# Side-chain swaps in a minibinder against a DUF6970 domain-containing protein

The target, a DUF6970 domain-containing protein from Bacteroidota: MKYILLMSAGLMIFAACNKSGKITGGSACIKGKVTDFRSGTEICSSGATVKQYTFQSQNVYVFDQGTCGADFARPVLHENCDTLGFLGGIAGNGAINGQHFYDNATYVSTIWSN

The starting design, a 72-residue minibinder: QPLSIEELKEEVDNLYIIVYKAKQKKDKGKIIKVAKKIKKLKKKMAEEYGNDKEYQLIVKKIEKLIKLIFKQ

The two are predicted to dock like this:
Amino acid sequence: MKYILLMSAGLMIFAACNKSGKITGGSACIKGKVTDFRSGTEICSSGATVKQYTFQSQNVYVFDQGTCGADFARPVLHENCDTLGFLGGIAGNGAINGQHFYDNATYVSTIWSN
Amino acid sequence: QPLSIEELKEEVDNLYIIVYKAKQKKDKGKIIKVAKKIKKLKKKMAEEYGNDKEYQLIVKKIEKLIKLIFKQ
């Protein structure tokens, strides 16, 4: 008796990952930035996030592509959508405006994830 | 002056930042200029570092950045 192994070939459909998670916070312009980010080509199919923090008495948003093989720098945006700086990268930057970010920021929420 | 491995890491991170900002402004001309700069950087660093293991790790990051540029 011979085993017949039915190996279904995976069909890669790239558009399916654009429908995960609701955007639960941020200003109108931040929601627009999240919409653009979640449809971008550089983010992981899962494990990408946008997290809100309080930093220097302001709402800021860290756009994290996830850990699927690239250590791209993570943009940090102010509530008004100005780019304040970038965290991580290959060189491992931890500072925004001369202060170490995670020592001086308070996590508020994850406003989007996939 | 040749870049150290640490300076190369910072340069690749800076090139990503330029691409990110150019995408925000929809500045396709600048994205093309960065692509040409990355190509020249890869050639120069291959001549300087060849098969250095830490350089090869950075080359993988550069190749992912090129993919980002071309998918715009």

The site is mostly loops, including the target's Thr41 and Glu42, Cys68 to Phe72, and Gly88 to Gly92. Strands contribute Ala73, Pro75, Leu77 and Phe86, and a helix supplies Lys33. The binder faces this surface with helices 1 and 3.

All structures and binding effects here are computed, not measured. Each round modifies the running best, initially the starting design, and is compared with it.

## Round 1: p.Leu65Val

The swap p.Leu65Val seems to diminish predicted affinity. The binder's Leu65, on helix 3, rests against target Phe72, and the variant yields no reliable model of the complex. Valine's shorter reach may cost packing with these particular neighbors. Leucine stays.

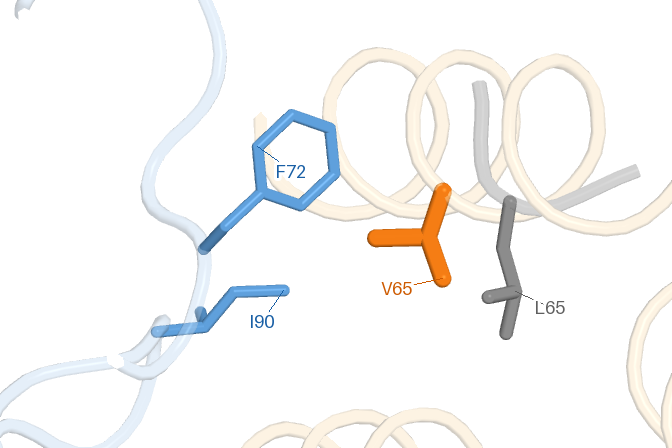
The p.Leu65Val swap near target Phe72 and Ile90, with the old side chain gray, the new one orange and target residues blue. In every panel, a dashed line is a polar contact in that particular model; the discussion ignores those that don't recur across predictions.

## Round 2: p.Tyr20Asp

If p.Tyr20Asp is introduced into the binder, binding is predicted to weaken sharply. Tyr20, on helix 1, lies against target Pro75 and Phe86. The variant cannot be placed with confidence, plausibly because a small, charged carboxylate covers this nonpolar patch poorly. Tyrosine stays.

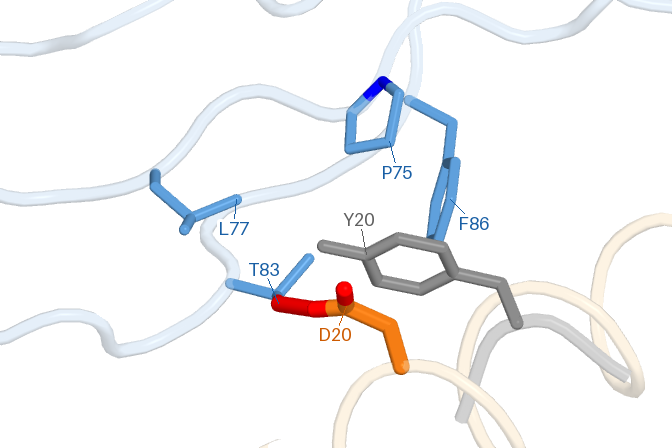
The p.Tyr20Asp swap near target Pro75, Leu77 and Phe86.

## Round 3: p.Asp13Gln, p.Tyr20Phe and p.Leu68Met

In terms of predicted binding, p.Asp13Gln with p.Tyr20Phe and p.Leu68Met is neither a gain nor a loss. On helix 1, Asp13 hydrogen-bonds to the backbone of target Ile90 and Ala91; Gln13 bonds to that of Asp71 and Ala73 instead. Phe20 retains target Pro75 and Phe86 and adds Leu77, suggesting that the tyrosine hydroxyl is dispensable. On helix 3, Met68 keeps leucine's contact with target Glu42 and adds a backbone hydrogen bond to Thr41.

Meanwhile, binder Val12 and Lys61 lose target Ile90, so gains and losses may cancel. None of the swaps is kept.

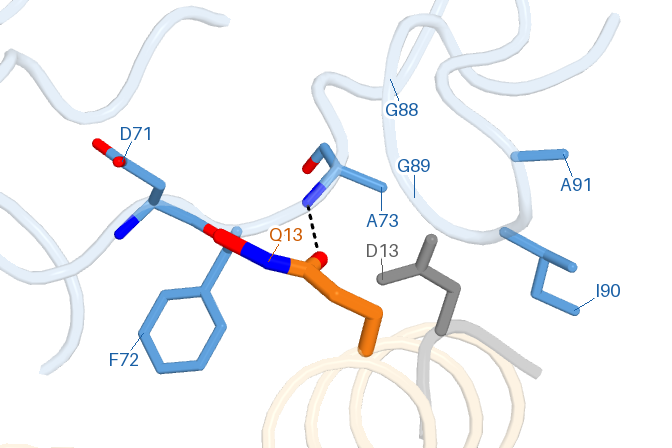
The p.Asp13Gln swap near target Asp71, Ala73, Ile90 and Ala91.

## Round 4: p.Tyr16Leu and p.Lys21Met

If we introduce p.Tyr16Leu and p.Lys21Met, we expect looser binding. On helix 1, Tyr16 hydrogen-bonds to target Gln65 and packs against Phe72 and Ala73, while Lys21 touches target Phe86. No dependable bound structure emerges. Leucine lacks both ring and hydroxyl, a possible cause, though the swaps are not separated. Both are dropped.

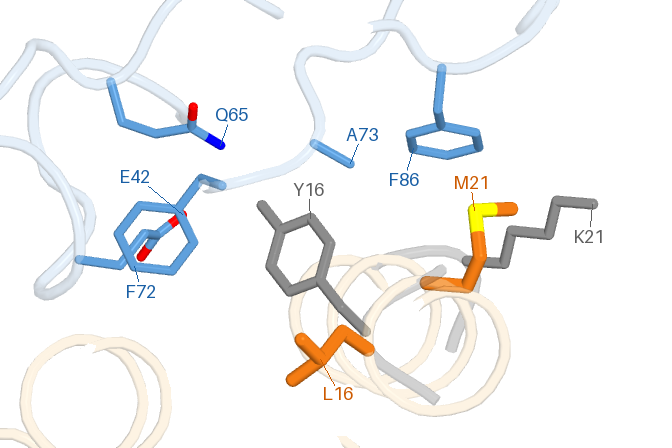
The p.Tyr16Leu and p.Lys21Met swaps near target Gln65, Phe72, Ala73 and Phe86.

## Round 5: p.Asp13Gln

Note that p.Asp13Gln alone is expected to leave the complex about as stable as before. The backbone hydrogen bonds now go to target Gly88 and Ile90 rather than Ile90 and Ala91. A neutral amide can accept and donate hydrogen bonds, so this loop apparently needs a polar partner more than a negative charge. Aspartate stays.

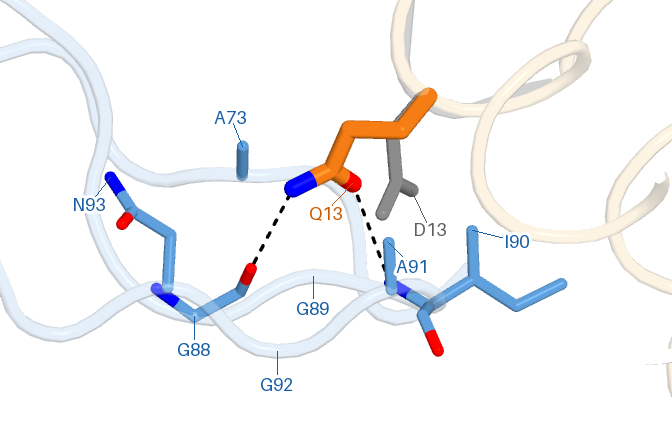
The p.Asp13Gln swap beside target Gly88, Gly89, Ile90 and Ala91.

## Round 6: p.Lys9Gln and p.Asp13Gln

For p.Lys9Gln with p.Asp13Gln, the computed binding call is much weakened. Lys9, on helix 1, packs against target Ile90, probably through its methylene chain, and the variant has no trustworthy placement. Since Gln13 alone is tolerated, suspicion falls on Gln9 or on the pairing. Neither is kept.

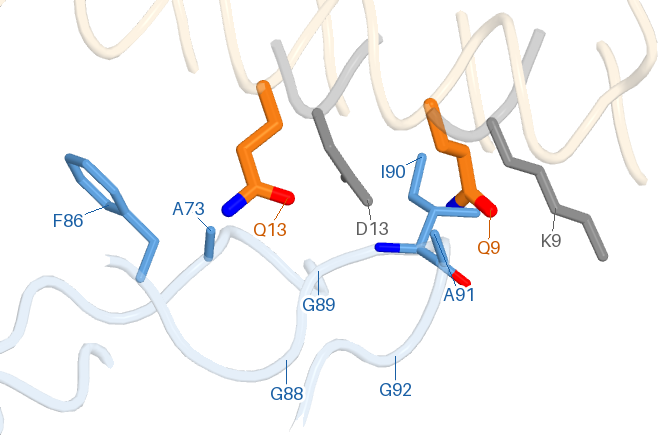
The p.Lys9Gln and p.Asp13Gln variant laid onto the earlier design's pose, near target Gly89, Ile90 and Ala91.

## Round 7: p.Lys61Leu

The swap p.Lys61Leu seems to enhance predicted affinity. Lys61, on helix 3, forms a salt bridge with target Asp71 and touches Ile90. Leucine gives up the bridge but packs against target Ala70, Phe72 and Ile90. Binder Lys64 also gains target Phe72, while losing its backbone hydrogen bond to Gly69.

A well-fitting nonpolar group is evidently worth more here than the ion pair. This variant becomes the running best.

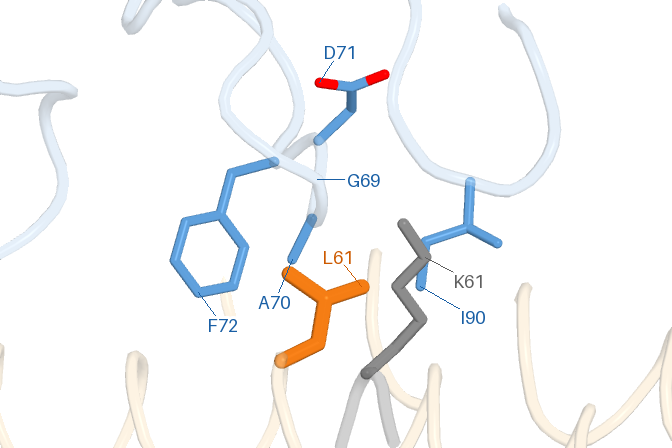
The p.Lys61Leu swap among target Ala70, Asp71, Phe72 and Ile90.

## Round 8: p.Leu61Met and p.Leu65Val

If p.Leu61Met and p.Leu65Val are introduced, binding is predicted to weaken greatly. Both binder leucines contact target Phe72, and without them the modelled complex is uncertain. Pairing flexible methionine with shorter valine may loosen the fit around that ring. The leucines stay.

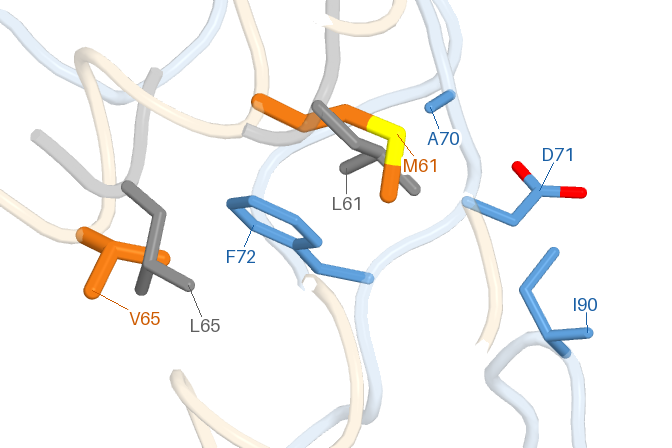
The p.Leu61Met and p.Leu65Val swaps near target Ala70, Phe72 and Ile90.

## Round 9: p.Gln24Glu and p.Lys64Phe

In terms of predicted binding, p.Gln24Glu with p.Lys64Phe is a long step backward. Gln24, on helix 1, hydrogen-bonds to target Lys33, and Lys64, on helix 3, lies along target Ala70 and Phe72. The variant finds no convincing binding mode. A rigid ring might crowd the loop, but the glutamate could equally be responsible. Both are discarded.

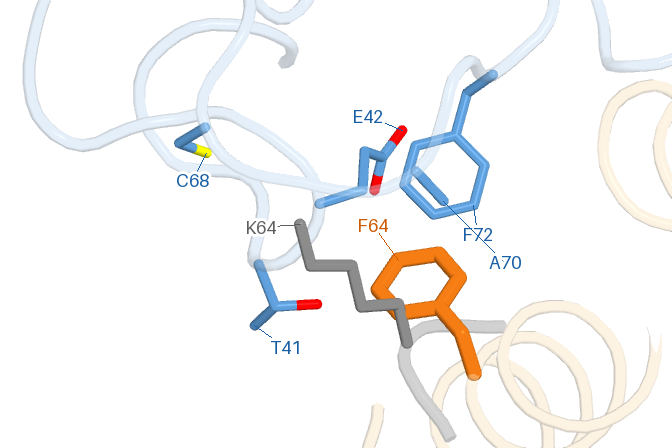
The p.Lys64Phe swap near target Cys68, Ala70 and Phe72.

## Round 10: p.Tyr16Val, p.Tyr20Phe and p.Gln24Tyr

If we introduce p.Tyr16Val, p.Tyr20Phe and p.Gln24Tyr, we expect far looser binding. These helix 1 positions span target Gln65, Phe72, Pro75, Phe86 and Lys33, and the altered helix cannot be positioned reliably. Phe20 appears tolerated in round 3, making the small Val16 or the bulky Tyr24 likelier causes. Nothing carries forward.

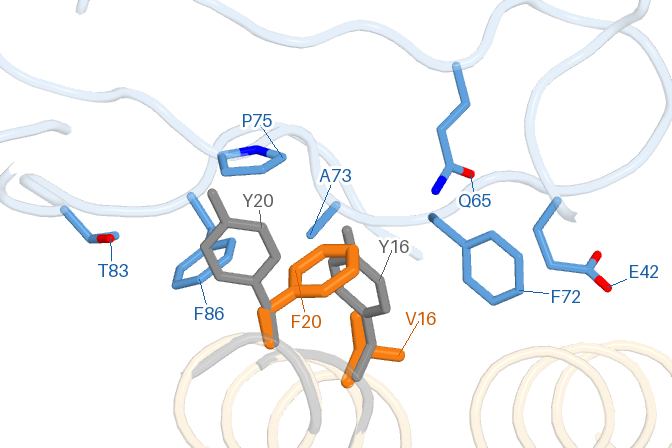
The p.Tyr16Val and p.Tyr20Phe swaps near target Gln65, Phe72, Pro75 and Phe86.

## Round 11: p.Leu68Val

Note that p.Leu68Val is expected to weaken the complex. Valine preserves leucine's backbone hydrogen bond to target Thr41 and adds contact with Glu42, while binder Tyr16 loses target Phe86. These small shifts do not clearly explain the decline. Leucine stays.

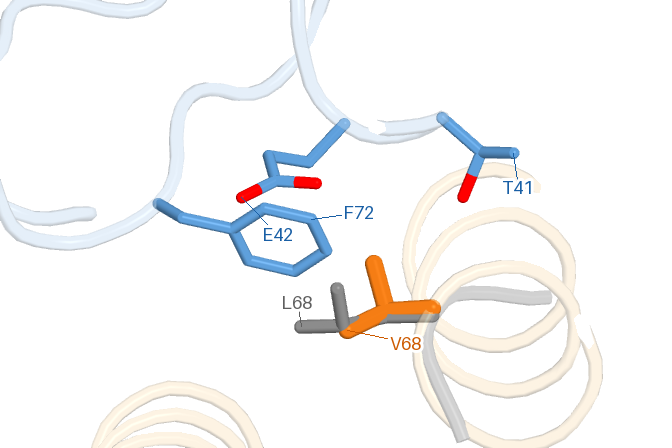
The p.Leu68Val swap near target Thr41, Glu42 and Phe72.

## Round 12: p.Leu57Arg and p.Leu68Val

For p.Leu57Arg with p.Leu68Val, the computed binding call is improved. Leu57, on helix 3, has no stable target contact, whereas arginine forms a salt bridge with target Asp71 and packs against Ile90. Val68 trades the backbone hydrogen bond for packing against target Thr41, Glu42 and Phe72. New hydrogen bonds join binder Tyr16 to target Glu42, and binder Lys64 to the backbone of target Cys68.

Only Arg57 distinguishes this variant from round 11's, so it likely drives the gain, restoring the charge partner that target Asp71 lost in round 7. Both swaps enter the running best.

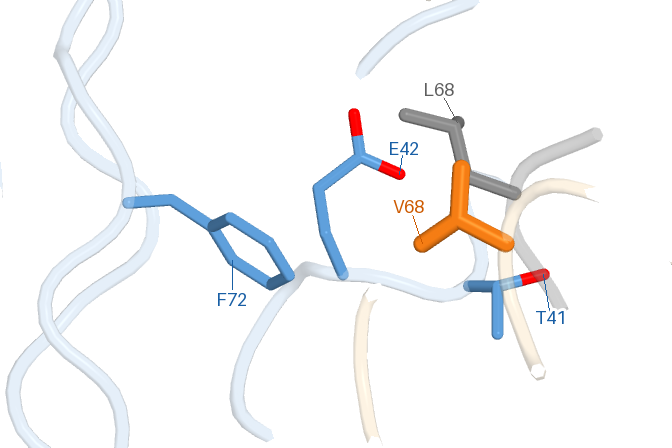
The p.Leu68Val swap beside target Thr41, Glu42 and Phe72.

## Round 13: p.Tyr20Leu and p.Arg57His

Together, p.Tyr20Leu and p.Arg57His seem to diminish predicted affinity severely. The complex is too uncertain to show contacts. Leucine removes the ring from target Pro75 and Phe86, and histidine, shorter than arginine and mostly neutral, is a poorer partner for target Asp71. Either could matter, and neither is kept.

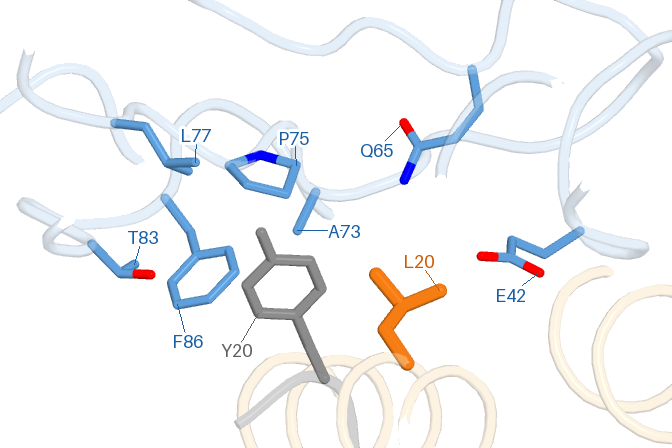
The p.Tyr20Leu swap near target Pro75, Leu77 and Phe86.

## Round 14: p.Tyr16Thr, p.Ile17Thr and p.Leu61Phe

If p.Tyr16Thr, p.Ile17Thr and p.Leu61Phe are introduced, binding is predicted to fall steeply. No credible arrangement results. Threonine probably cannot reproduce Tyr16's hydrogen bonds to target Glu42 and Gln65, and it offers target Phe86 less nonpolar surface than Ile17 does. Phe61 may also be too large between target Phe72 and Ile90. The causes cannot be separated, and the swaps are dropped.

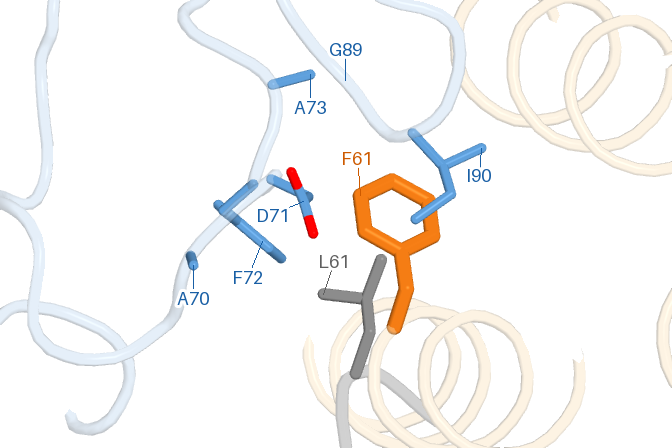
The p.Leu61Phe swap near target Asp71, Phe72 and Ile90.

## Round 15: p.Lys64Ala

In terms of predicted binding, p.Lys64Ala is roughly level with the running best. Alanine still touches target Phe72 but loses Ala70 and the hydrogen bond to Cys68, and binder Tyr16 loses its bond to target Glu42. The lysine's charge and these bonds therefore appear to contribute little overall. With no gain, lysine stays.

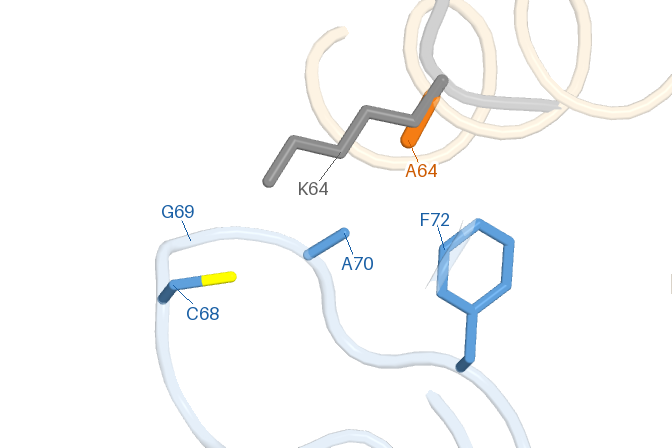
The p.Lys64Ala swap near target Cys68, Ala70 and Phe72.

## Round 16: p.Ile17Gln and p.Arg57Leu

If we introduce p.Ile17Gln and p.Arg57Leu, we expect much looser binding. Gln17 still meets target Phe86, though with a more polar side chain. Leu57 abandons target Asp71 and Ile90, and binder Leu61 loses target Asp71 and Phe72. This fits a useful role for arginine, but the glutamine may share the blame. Neither swap is retained.

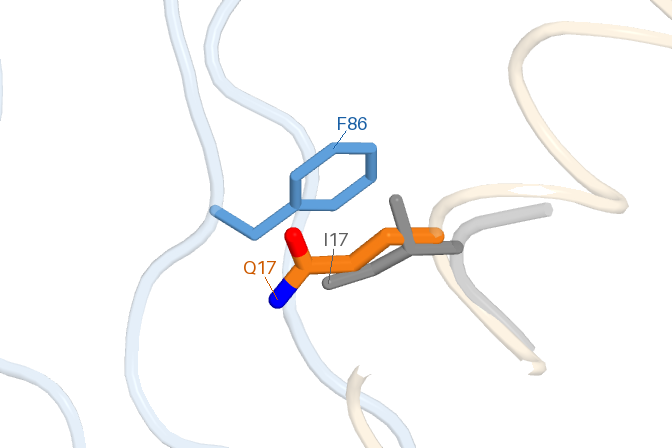
The p.Ile17Gln swap beside target Phe86.

## Round 17: p.Lys21Leu, p.Lys64Met and p.Leu65Val

Note that p.Lys21Leu, p.Lys64Met and p.Leu65Val together are expected to strengthen the complex greatly. Leu21 keeps target Phe86 and adds Thr83, while binder Ile17 gains target Ala73. Met64 keeps target Ala70 and Phe72 without the hydrogen bond to Cys68. Val65 only grazes target Phe72.

Replacing the lysines may spare the cost of partly burying their charges, although no swap is isolated. Val65 appears in weaker variants in rounds 1 and 8, so it is either offset here or better suited to its new neighbors. All three join the running best.

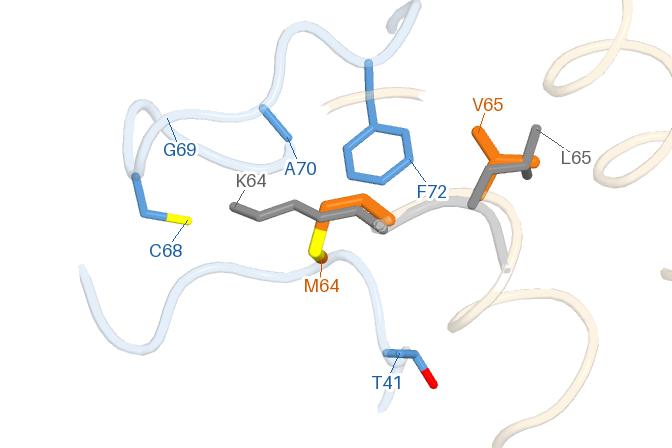
The p.Lys64Met and p.Leu65Val swaps near target Cys68, Ala70 and Phe72.

## Round 18: p.Gln1Gly, p.Gln24Glu and p.Lys42Gly

For p.Gln1Gly, p.Gln24Glu and p.Lys42Gly, the computed binding call is much weakened. Glu24 turns the hydrogen bond with target Lys33 into a salt bridge. Binder positions 1, in the terminal loop, and 42, in helix 2, make no lasting target contact before or after. The contacts do not explain the loss; glycine might destabilize helix 2, though Glu24 also accompanies round 9's decline. The swaps are discarded.

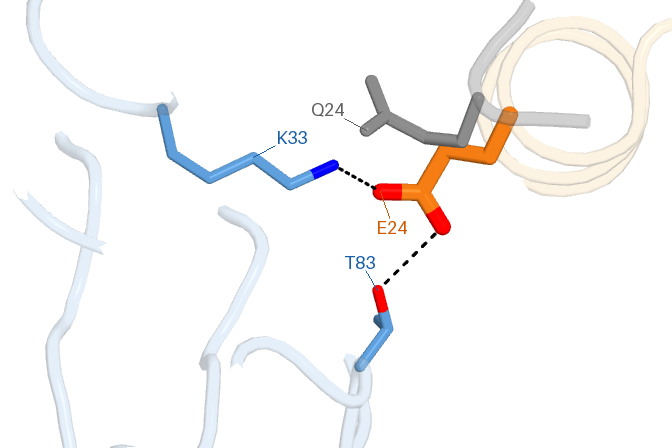
The p.Gln24Glu swap near target Lys33 and Thr83.

## The final design

The best design overall comes from round 17: QPLSIEELKEEVDNLYIIVYLAKQKKDKGKIIKVAKKIKKLKKKMAEEYGNDKEYQRIVKLIEMVIKVIFKQ

It carries p.Lys21Leu, p.Leu57Arg, p.Lys61Leu, p.Lys64Met, p.Leu65Val and p.Leu68Val. Its interface is modelled confidently, and it is predicted to bind far better than the starting design.

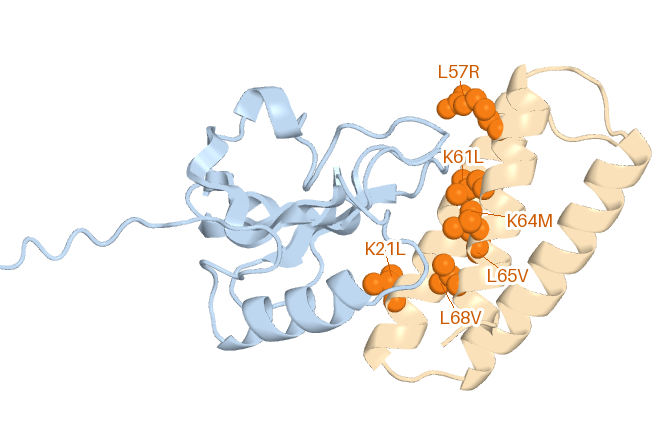
The final complex, with the target pale blue, the binder pale orange and side chains that differ from the start as orange spheres.

## What this target wants from a binder

On helix 1, the predictions favor Tyr16 against target Phe72 and Ala73, with its hydroxyl near Glu42 and Gln65, and an aromatic ring at position 20 over target Pro75 and Phe86. Nonpolar Ile17 and Leu21 complete the cover of Phe86. The target's Ile90 loop suits Lys9 and a hydrogen-bonding aspartate or glutamine at position 13, while Gln24 pairs with target Lys33.

On helix 3, they favor a long, positive Arg57 for target Asp71 and leucine at position 61 between target Phe72 and Ile90. Met64 and Val68 extend the nonpolar packing around Phe72, but the valines at 65 and 68 are supported only in combination with other swaps.

The predictions argue against aspartate at position 20. More tentatively, because the swaps come in groups, they discourage losing the ring at 16, polar residues at 17, bulky rings at 61 or 64, glutamine at 9, glutamate at 24 and glycine within helix 2.